A histidine sits on a helix of this target, a plasmid stabilization protein from Verrucomicrobiaceae, with greasy side chains and charged ones for neighbors. Its ring can both pack and hydrogen-bond, and it lies within a mostly helical site, edged by a short strand, where our 115-residue nanobody is modelled to dock. Nothing here is measured in a lab: structures and binding effects alike are computational predictions.

The target: MTVHVLRSAHEDILKAARFYEKQEKGLGERVIAFLETEVMKLGETAGIHPVHRGFYRAVVQGAFPYYLIYYTVDSKGVHVRAILDHRRNPSKIRRRLRDV

The starting nanobody: QVQLQESGGGLVQAGGSLRLSCAASGSISSLNSMTWYRQAPGKQREWVATMLGRLIKSYASSVEGRFTLSRDNAKNTVYLQMNSLKPEDTAVYYCNLRDDDDDYWGQGTQVTVSS

Computed backbone of the complex, before any changes:
Amino acid sequence: MTVHVLRSAHEDILKAARFYEKQEKGLGERVIAFLETEVMKLGETAGIHPVHRGFYRAVVQGAFPYYLIYYTVDSKGVHVRAILDHRRNPSKIRRRLRDV
Amino acid sequence: QVQLQESGGGLVQAGGSLRLSCAASGSISSLNSMTWYRQAPGKQREWVATMLGRLIKSYASSVEGRFTLSRDNAKNTVYLQMNSLKPEDTAVYYCNLRDDDDDYWGQGTQVTVSS
Repeated sequence: MTVHVLRSAHEDILKAARFYEKQEKGLGERVIAFLETEVMKLGETAGIHPVHRGFYRAVVQGAFPYYLIYYTVDSKGVHVRAILDHRRNPSKIRRRLRDV
Repeated sequence: QVQLQESGGGLVQAGGSLRLSCAASGSISSLNSMTWYRQAPGKQREWVATMLGRLIKSYASSVEGRFTLSRDNAKNTVYLQMNSLKPEDTAVYYCNLRDDDDDYWGQGTQVTVSS
């Protein structure tokens, strides 16, 4: 399947990268590469994840295991709507998902 | 100091194609994103497409399926291939580079699609 990433999810990745870059030079680039790989895997695994509040939700595993990828699937492919740190306040996550 | 130069605009008939380029010069971090915006006369600037890294591309619904982003890292250049152009695509197209906390803009390139 083709993977489409909404602008809001692009901003989520960039925000994550900036956060880690402040902790260690070069770590932001590693986070971008890691999240790109996880997002692109959805082209093969789309639809296997549990549904939460109307979105498929993939729990990211590996080097940066704190992110949830929220996505939908239609005839044009996979649409990544948000990539959120699952340690955030659940009400902030719910609010964000209303807007995507 | 980063400078952006757009090119590839012009006049084309509806159904035609153009390829826009945005070339960046200067010192650029790897945490950048490259975005195309457009602005038609009397309208607000509109997001068109964004490229993050090598693989992640996002498009406005009005251009999805017709416009395609690509990147040449050796030239620090992002391309916007515009196919099946419509009169509504007529605008000045601006390239934006977001590099950490810095935000850079080109001067724009005119795209005119005649019916």

Numbering runs sequentially along each chain, with no antibody scheme. At the outset, the binder's CDR2 loop lies across that histidine, His10, and reaches the target's Glu36 and Met40. CDR1 rests near the target's Ala17 and Glu29, while CDR3 meets its Glu11 and Arg18. Each step makes one or more substitutions in the incumbent, the best binder so far, and is judged against it.

If I had to sum up Leu52→Tyr in a word, the prediction would be "worse." The original CDR2 leucine packs against the target's His10 and Ile13, whereas the tyrosine variant cannot be placed reliably. A large ring may not fit here. The starting design stays.

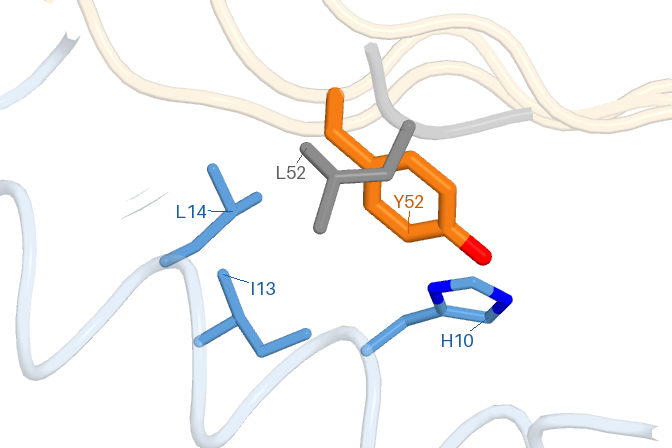
Leu52→Tyr beside the target's His10, Ile13 and Leu14, with the old side chain gray, the new one orange and target residues blue. The close-ups each come from a single predicted structure, whose polar contacts are dashed; the discussion ignores those that don't recur across predictions.

Think of Arg54→Trp as a predicted downgrade to binding. This CDR2 arginine hydrogen-bonds to the target's Glu36 through a backbone contact, and with tryptophan no trustworthy docking emerges. Added bulk or the loss of positive charge near an acidic surface could be responsible. We keep arginine.

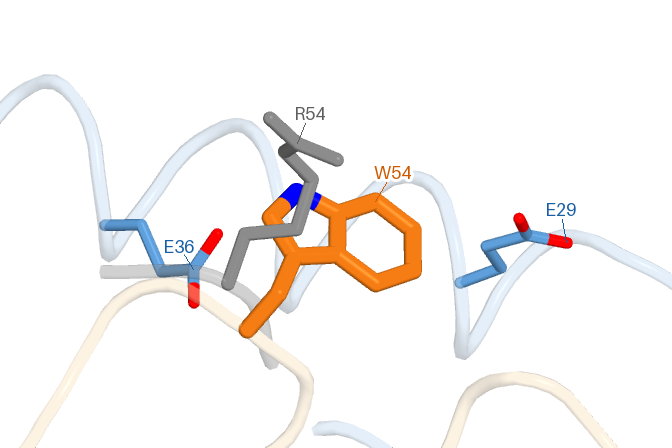
Arg54→Trp laid onto the earlier design's pose, near the target's Glu29 and Glu36.

Bottom line on Leu52→Ile: greatly improved binding in the model. Isoleucine keeps the contacts with the target's His10 and Ile13 and adds Leu14. Elsewhere, the binder's Leu31 reaches the target's Arg18, and its Ile56 reaches Val39. The two side chains are isomers, so shape is the likely explanation: branching closer to the backbone seems to suit this hydrophobic patch. This becomes the incumbent.

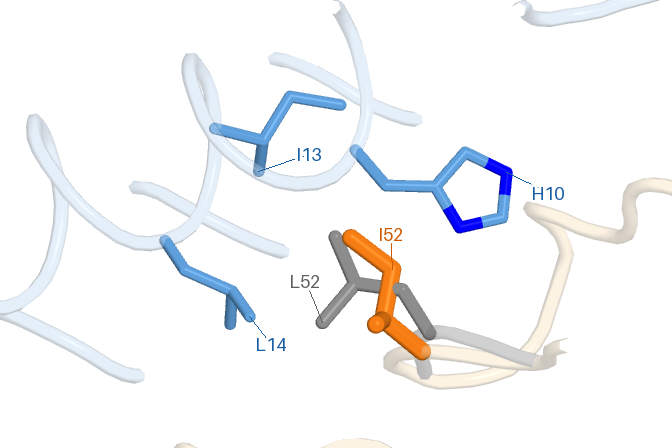
Leu52→Ile with the target's His10, Ile13 and Leu14.

With Thr50→Ser, Leu55→Arg and Asp100→Val on the binder, predicted affinity rises above the incumbent's. In CDR2, Ser50 still rests on the target's His10, while Arg55 keeps leucine's contacts with the target's Glu36 and Met40 and adds a salt bridge to Glu36. Arginine can do both because its charge sits on a long, partly greasy stalk.

In CDR3, Val100 gives up aspartate's salt bridge to the target's Arg18 for a backbone hydrogen bond there and packing against Glu21 and Lys22. The binder's Ser33 also picks up the target's His10 and Leu14, and its Ile52 reaches Ile32. No single substitution can claim the gain, and all three carry forward.

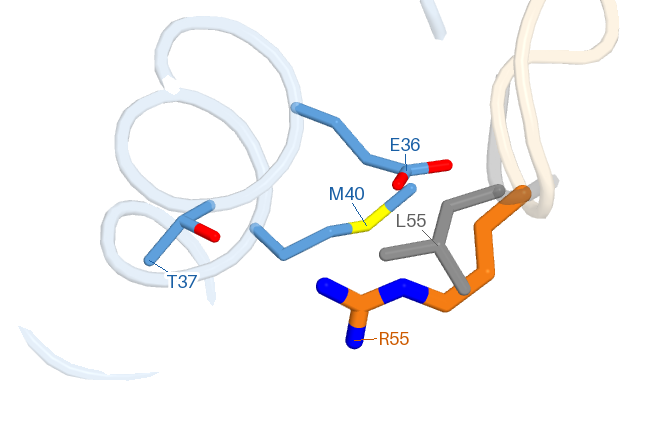
Leu55→Arg with the target's Glu36, Thr37 and Met40.

Swap in Ile52→Thr, and the binder is expected to bind much less readily. Threonine hydrogen-bonds to the target's His10 and still touches Leu14, but lets go of Ile13 and Ile32. It branches as isoleucine does, yet is shorter and polar, and its new bond apparently cannot pay for the lost packing. Isoleucine stays.

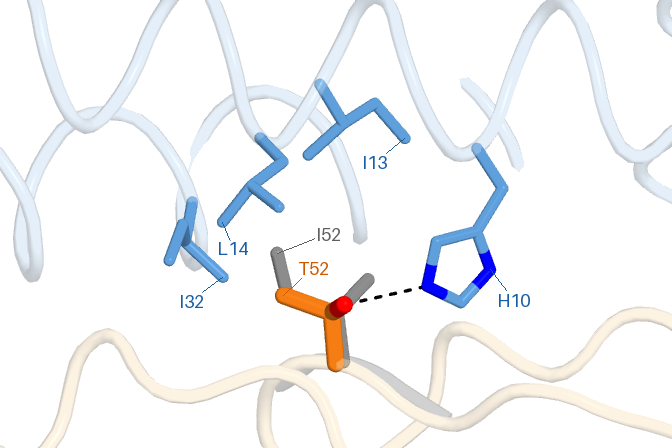
Ile52→Thr among the target's His10, Ile13, Leu14 and Ile32.

My summary of Gly53→Met, Arg55→Glu and Val100→Ser is "far worse," as predicted binding goes. Met53 packs on the target's Glu29 and Ile32, where glycine offered almost nothing. But Glu55 puts a negative charge beside the target's Glu36, losing the salt bridge and the Met40 contact, and Ser100 only grazes its Arg18. Repulsion is a plausible culprit, though the effects cannot be separated. None is kept.

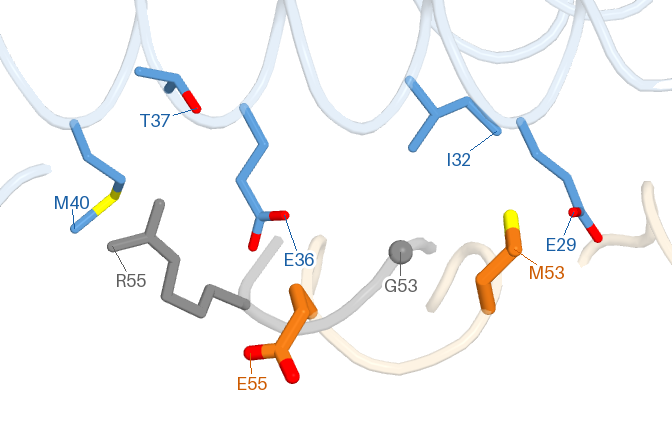
Arg55→Glu and Gly53→Met with the target's Glu29, Ile32, Glu36 and Met40.

Lys57→Asp amounts to a steep downgrade in computed binding. Either side chain at this CDR2 position merely brushes the target's Val5, so direct contacts do not explain the drop. Farther away, the binder's Val100 loses its hold on the target's Arg18 and Lys22, hinting at an indirect effect. Lysine remains.

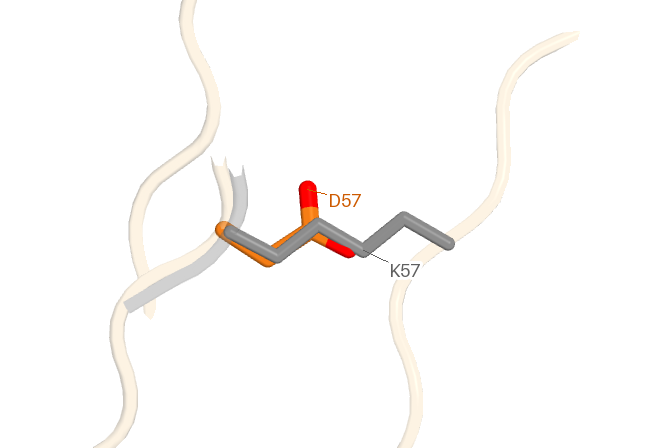
Lys57→Asp, with no target residue close enough to be drawn.

The verdict on Leu31→Ile, Ser50→Thr and Arg55→Leu: much poorer predicted binding. In CDR1, Ile31 spreads onto the target's Leu14, Arg18 and Glu29 but leaves Ile32. Thr50 still meets the target's His10, while Leu55 forfeits the Glu36 salt bridge and Met40 packing. The binder's Ser33 loses its contacts too. Touching more residues is evidently no guarantee of a better fit, and the set is dropped.

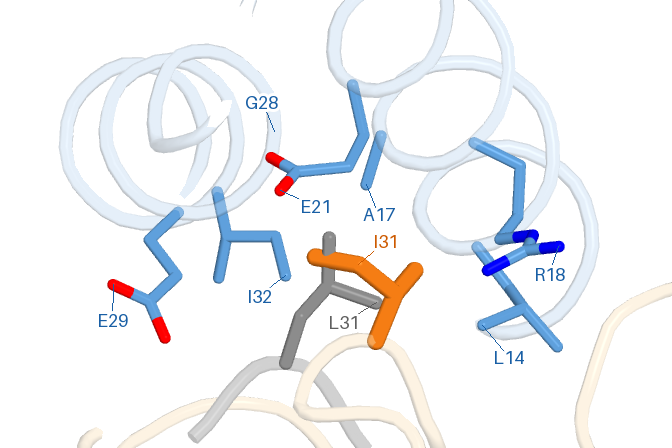
Leu31→Ile with the target's Leu14, Ala17, Arg18, Glu21, Glu29 and Ile32.

Put Arg98→His on the binder, and modelled affinity falls far below the incumbent's. This CDR3 arginine forms a salt bridge with the target's Glu11 and leans on Leu14. Histidine, shorter and mostly uncharged, turns to the target's Arg18 instead, and the backbone hydrogen bonds from the binder's Asp99 and Val100 to that residue disappear. Arginine's reach and charge probably anchor the loop, so it stays.

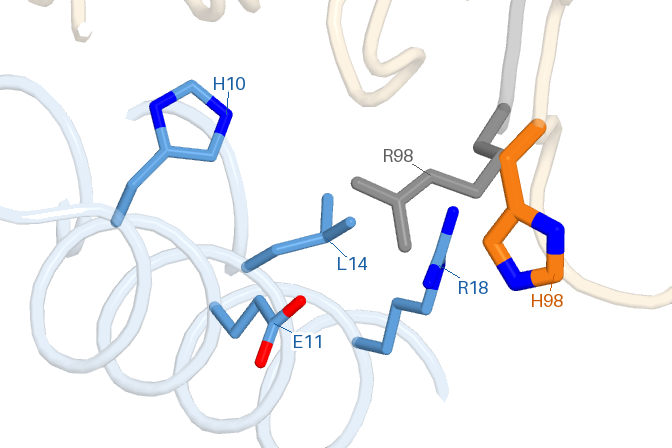
Arg98→His with the target's His10, Glu11, Leu14 and Arg18.

Given Ser58→Ile, the nanobody is predicted to engage its target far less readily. The CDR2 serine hydrogen-bonds to the backbone of Val5, on the target's strand. Isoleucine has no hydroxyl and takes more room, either of which might explain why the variant finds no dependable pose. Serine is retained.

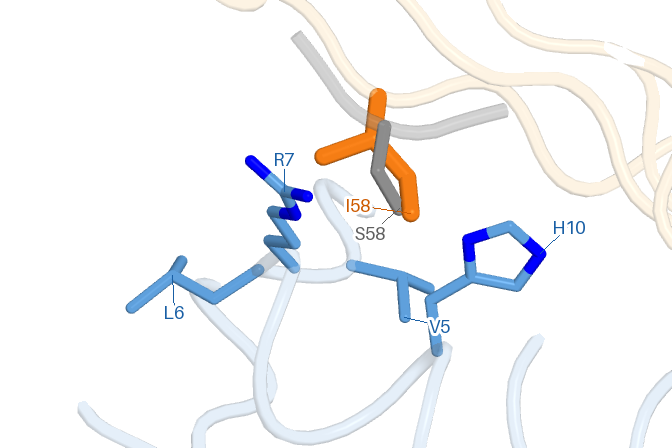
Ser58→Ile beside the target's Val5, Leu6, Arg7 and His10.

For Ile52→Leu, Arg54→His and Arg98→Ser, the computed answer is "much worse." Leu52 holds the target's Ile13 and Ile32 but misses His10 and Leu14. His54 preserves the backbone hydrogen bond to the target's Glu36, while Ser98 abandons Glu11 and Leu14 for a bond to Arg18. The losses at 52 and 98 echo earlier steps, though blame cannot be divided. The incumbent stands.

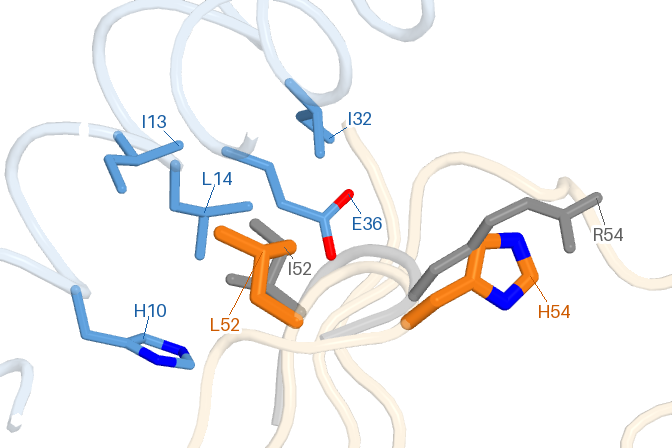
Ile52→Leu and Arg54→His with the target's His10, Ile13, Leu14, Ile32 and Glu36.

Consider Ser30→Ala, Ser33→Phe and Ile56→Phe a major predicted downgrade. In CDR1, Ala30 cannot make serine's hydrogen bond to the target's Glu29, and Phe33 trades the His10 bond for wider packing on Ile13, Leu14 and Ile32. Phe56 adds the target's Val39 to its existing contacts. Meanwhile the binder's Arg54 and Arg55 lose their backbone bonds to Glu36, suggesting that the rings displace CDR2. All three are discarded.

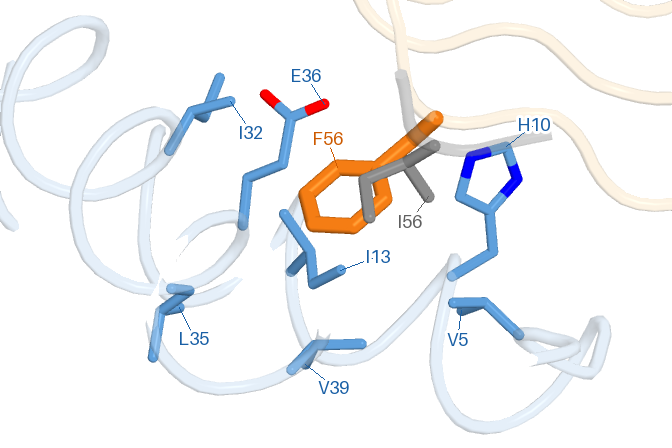
Ile56→Phe among the target's Val5, Ile13, Glu36 and Val39.

Bottom line on Ile52→Phe, Lys57→Leu and Val100→Ala: sharply poorer binding is expected. No credible pose results, so there are no new contacts to inspect. A ring at 52 recalls the tyrosine variant, but the other substitutions, including the trimming of a side chain that packs on the target's Glu21 and Lys22, may contribute. Nothing carries forward.

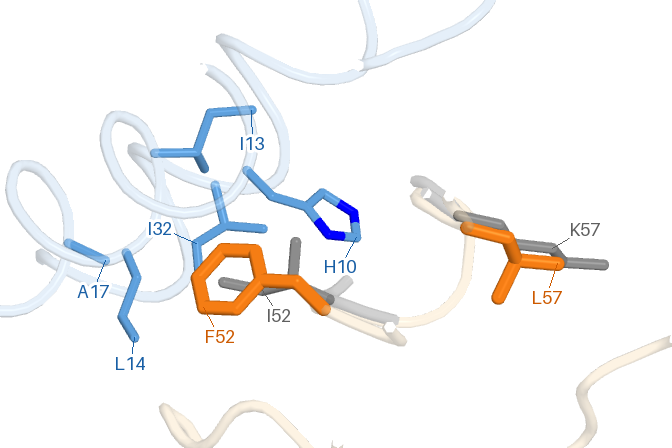
Ile52→Phe and Lys57→Leu, shown with the target's His10, Ile13, Leu14 and Ile32.

With Ile52→Ala, predicted affinity drops well below the incumbent's. The lone methyl group scarcely reaches the target's His10 and Leu14, and the Ile13 and Ile32 contacts vanish. CDR3 loosens as well. This patch seems to need filling, with a side chain neither too small nor too bulky, and isoleucine keeps its place.

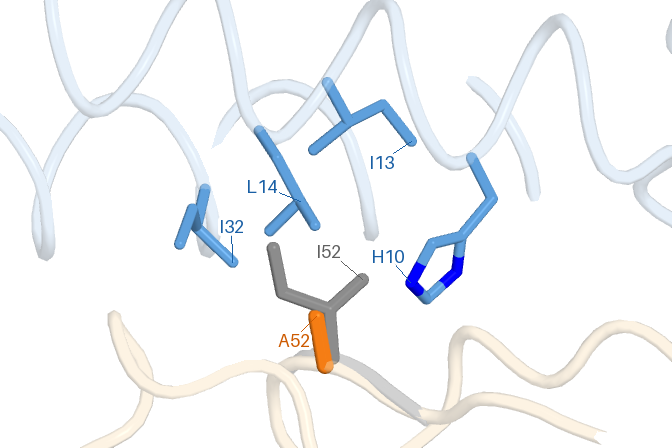
Ile52→Ala with the target's His10, Ile13, Leu14 and Ile32.

Make Lys57→Leu alone, and the modelled binder takes to its target much less readily. Leucine, like lysine, hardly meets the target's Val5. Yet the binder's Arg54 and Val100 lose their backbone hydrogen bonds to the target's Glu36 and Arg18, respectively. The local contacts offer no reason why. We stay with lysine.

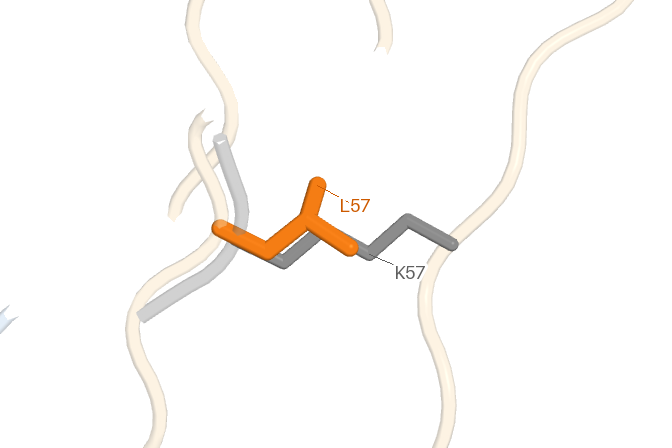
Lys57→Leu, with no target residue near enough to show.

In a word, the prediction for Leu31→Val is "better." Valine covers the same target residues as leucine: Ala17, Glu21, Gly28 and Ile32. The binder's Ser30 now packs on the target's Glu29, and its Ile56 on Val39. A compact side chain may let CDR1 settle closer to the flat surface that alanine and glycine leave. This is the new incumbent.

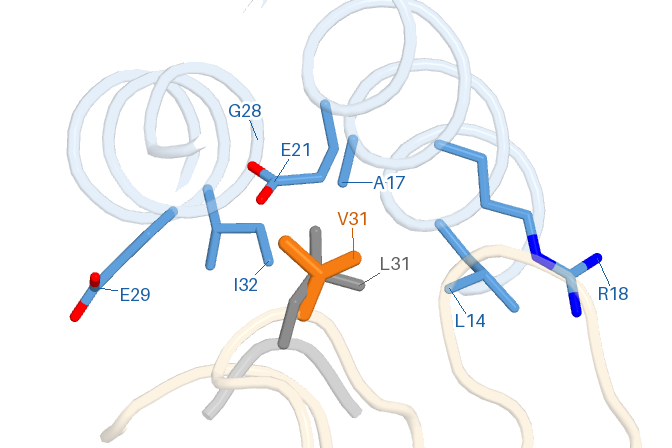
Leu31→Val with the target's Ala17, Glu21, Gly28 and Ile32.

Think of Ser30→Thr, Asp101→Glu and Asp102→Val as roughly neutral for predicted binding. Thr30 keeps a hydroxyl, and with it the hydrogen bond to the target's Glu29. In CDR3, Glu101 loses aspartate's salt bridge to the target's Lys22, and position 102 remains on the fringe of Arg18. That bridge may be dispensable, unless another substitution compensates. The incumbent is unchanged.

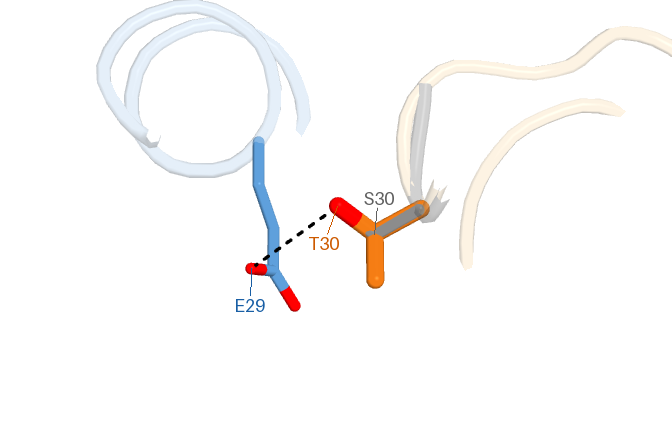
Ser30→Thr beside the target's Glu29.

The upshot of Lys57→Met: computed binding is essentially unaffected. Methionine only skims the target's Val5, and the other contacts hold. Positive charge therefore seems unnecessary here. Perhaps what counts is a long, unbranched side chain, which lysine and methionine share and aspartate and leucine lack. Without a gain, lysine stays.

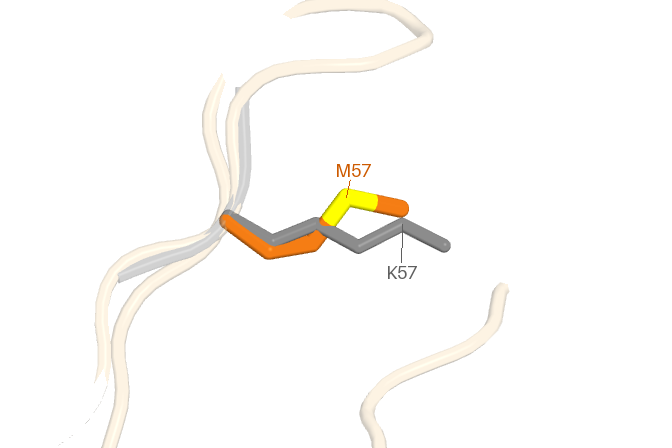
Lys57→Met, with no target residue within drawing range.

With Ser33→Asp, Ser58→Asp and Asp99→Asn, modelled affinity decreases relative to the incumbent. Asp33 still hydrogen-bonds to the target's His10, but leaves Leu14 and brings a like charge close to Glu11. Asp58 packs on the target's Val5 and Leu6, shifting its hydrogen bond from the backbone of Val5 to that of Arg7. Asn99 retains the backbone bond to the target's Arg18. Repulsion is one possible cause among several, and the set is rejected.

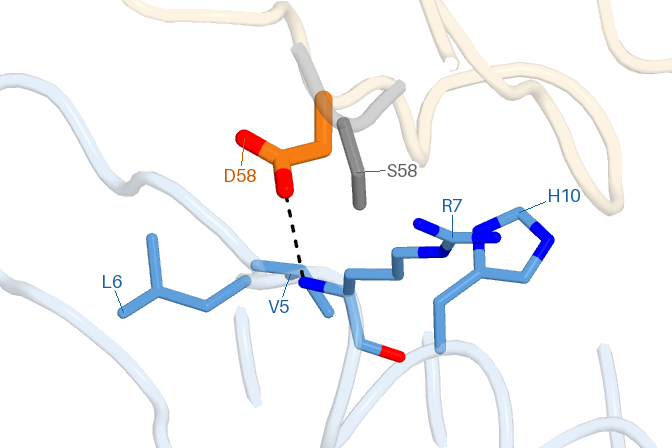
Ser58→Asp with the target's Val5, Leu6, Arg7 and His10.

The best design overall carries Leu31→Val, Thr50→Ser, Leu52→Ile, Leu55→Arg and Asp100→Val. It is predicted to bind far better than the start, with a confidently modelled interface.

Its sequence: QVQLQESGGGLVQAGGSLRLSCAASGSISSVNSMTWYRQAPGKQREWVASMIGRRIKSYASSVEGRFTLSRDNAKNTVYLQMNSLKPEDTAVYYCNLRDVDDDYWGQGTQVTVSS

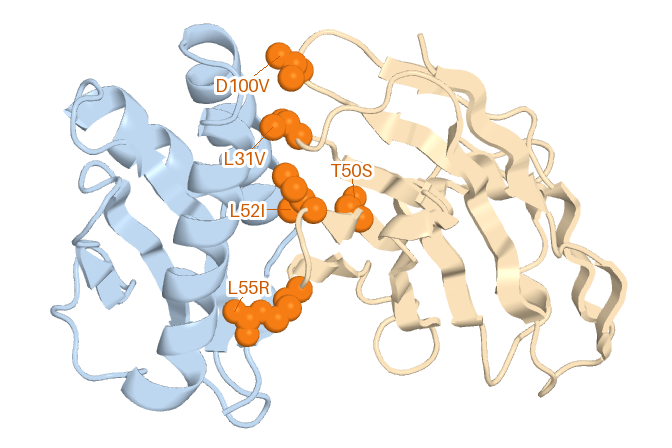
The whole final complex, target pale blue and binder pale orange, with side chains that differ from the start as orange spheres.

So what does this target want? The predictions favor well-fitted aliphatic side chains at the center: isoleucine at binder position 52 against the target's His10, Ile13, Leu14 and Ile32, and compact valine at 31 over its Ala17 and Gly28. The binder's Ile56 extends that packing toward the target's Val5 and Val39.

Around this core, they favor arginine at binder position 98 for the target's Glu11 and, on evidence from combined substitutions, at 55 for Glu36. Small hydroxyl side chains at binder positions 30, 33 and 58 supply hydrogen bonds to the target's Glu29, His10 and Val5 backbone, while the binder's Asp99 and Val100 hold Arg18 through backbone bonds.

The predictions argue against rings or undersized side chains at binder position 52, tryptophan at 54, isoleucine at 58 and, more tentatively, acids facing the target's glutamates. They also favor keeping position 57 long and unbranched, even though it makes almost no contact with the target.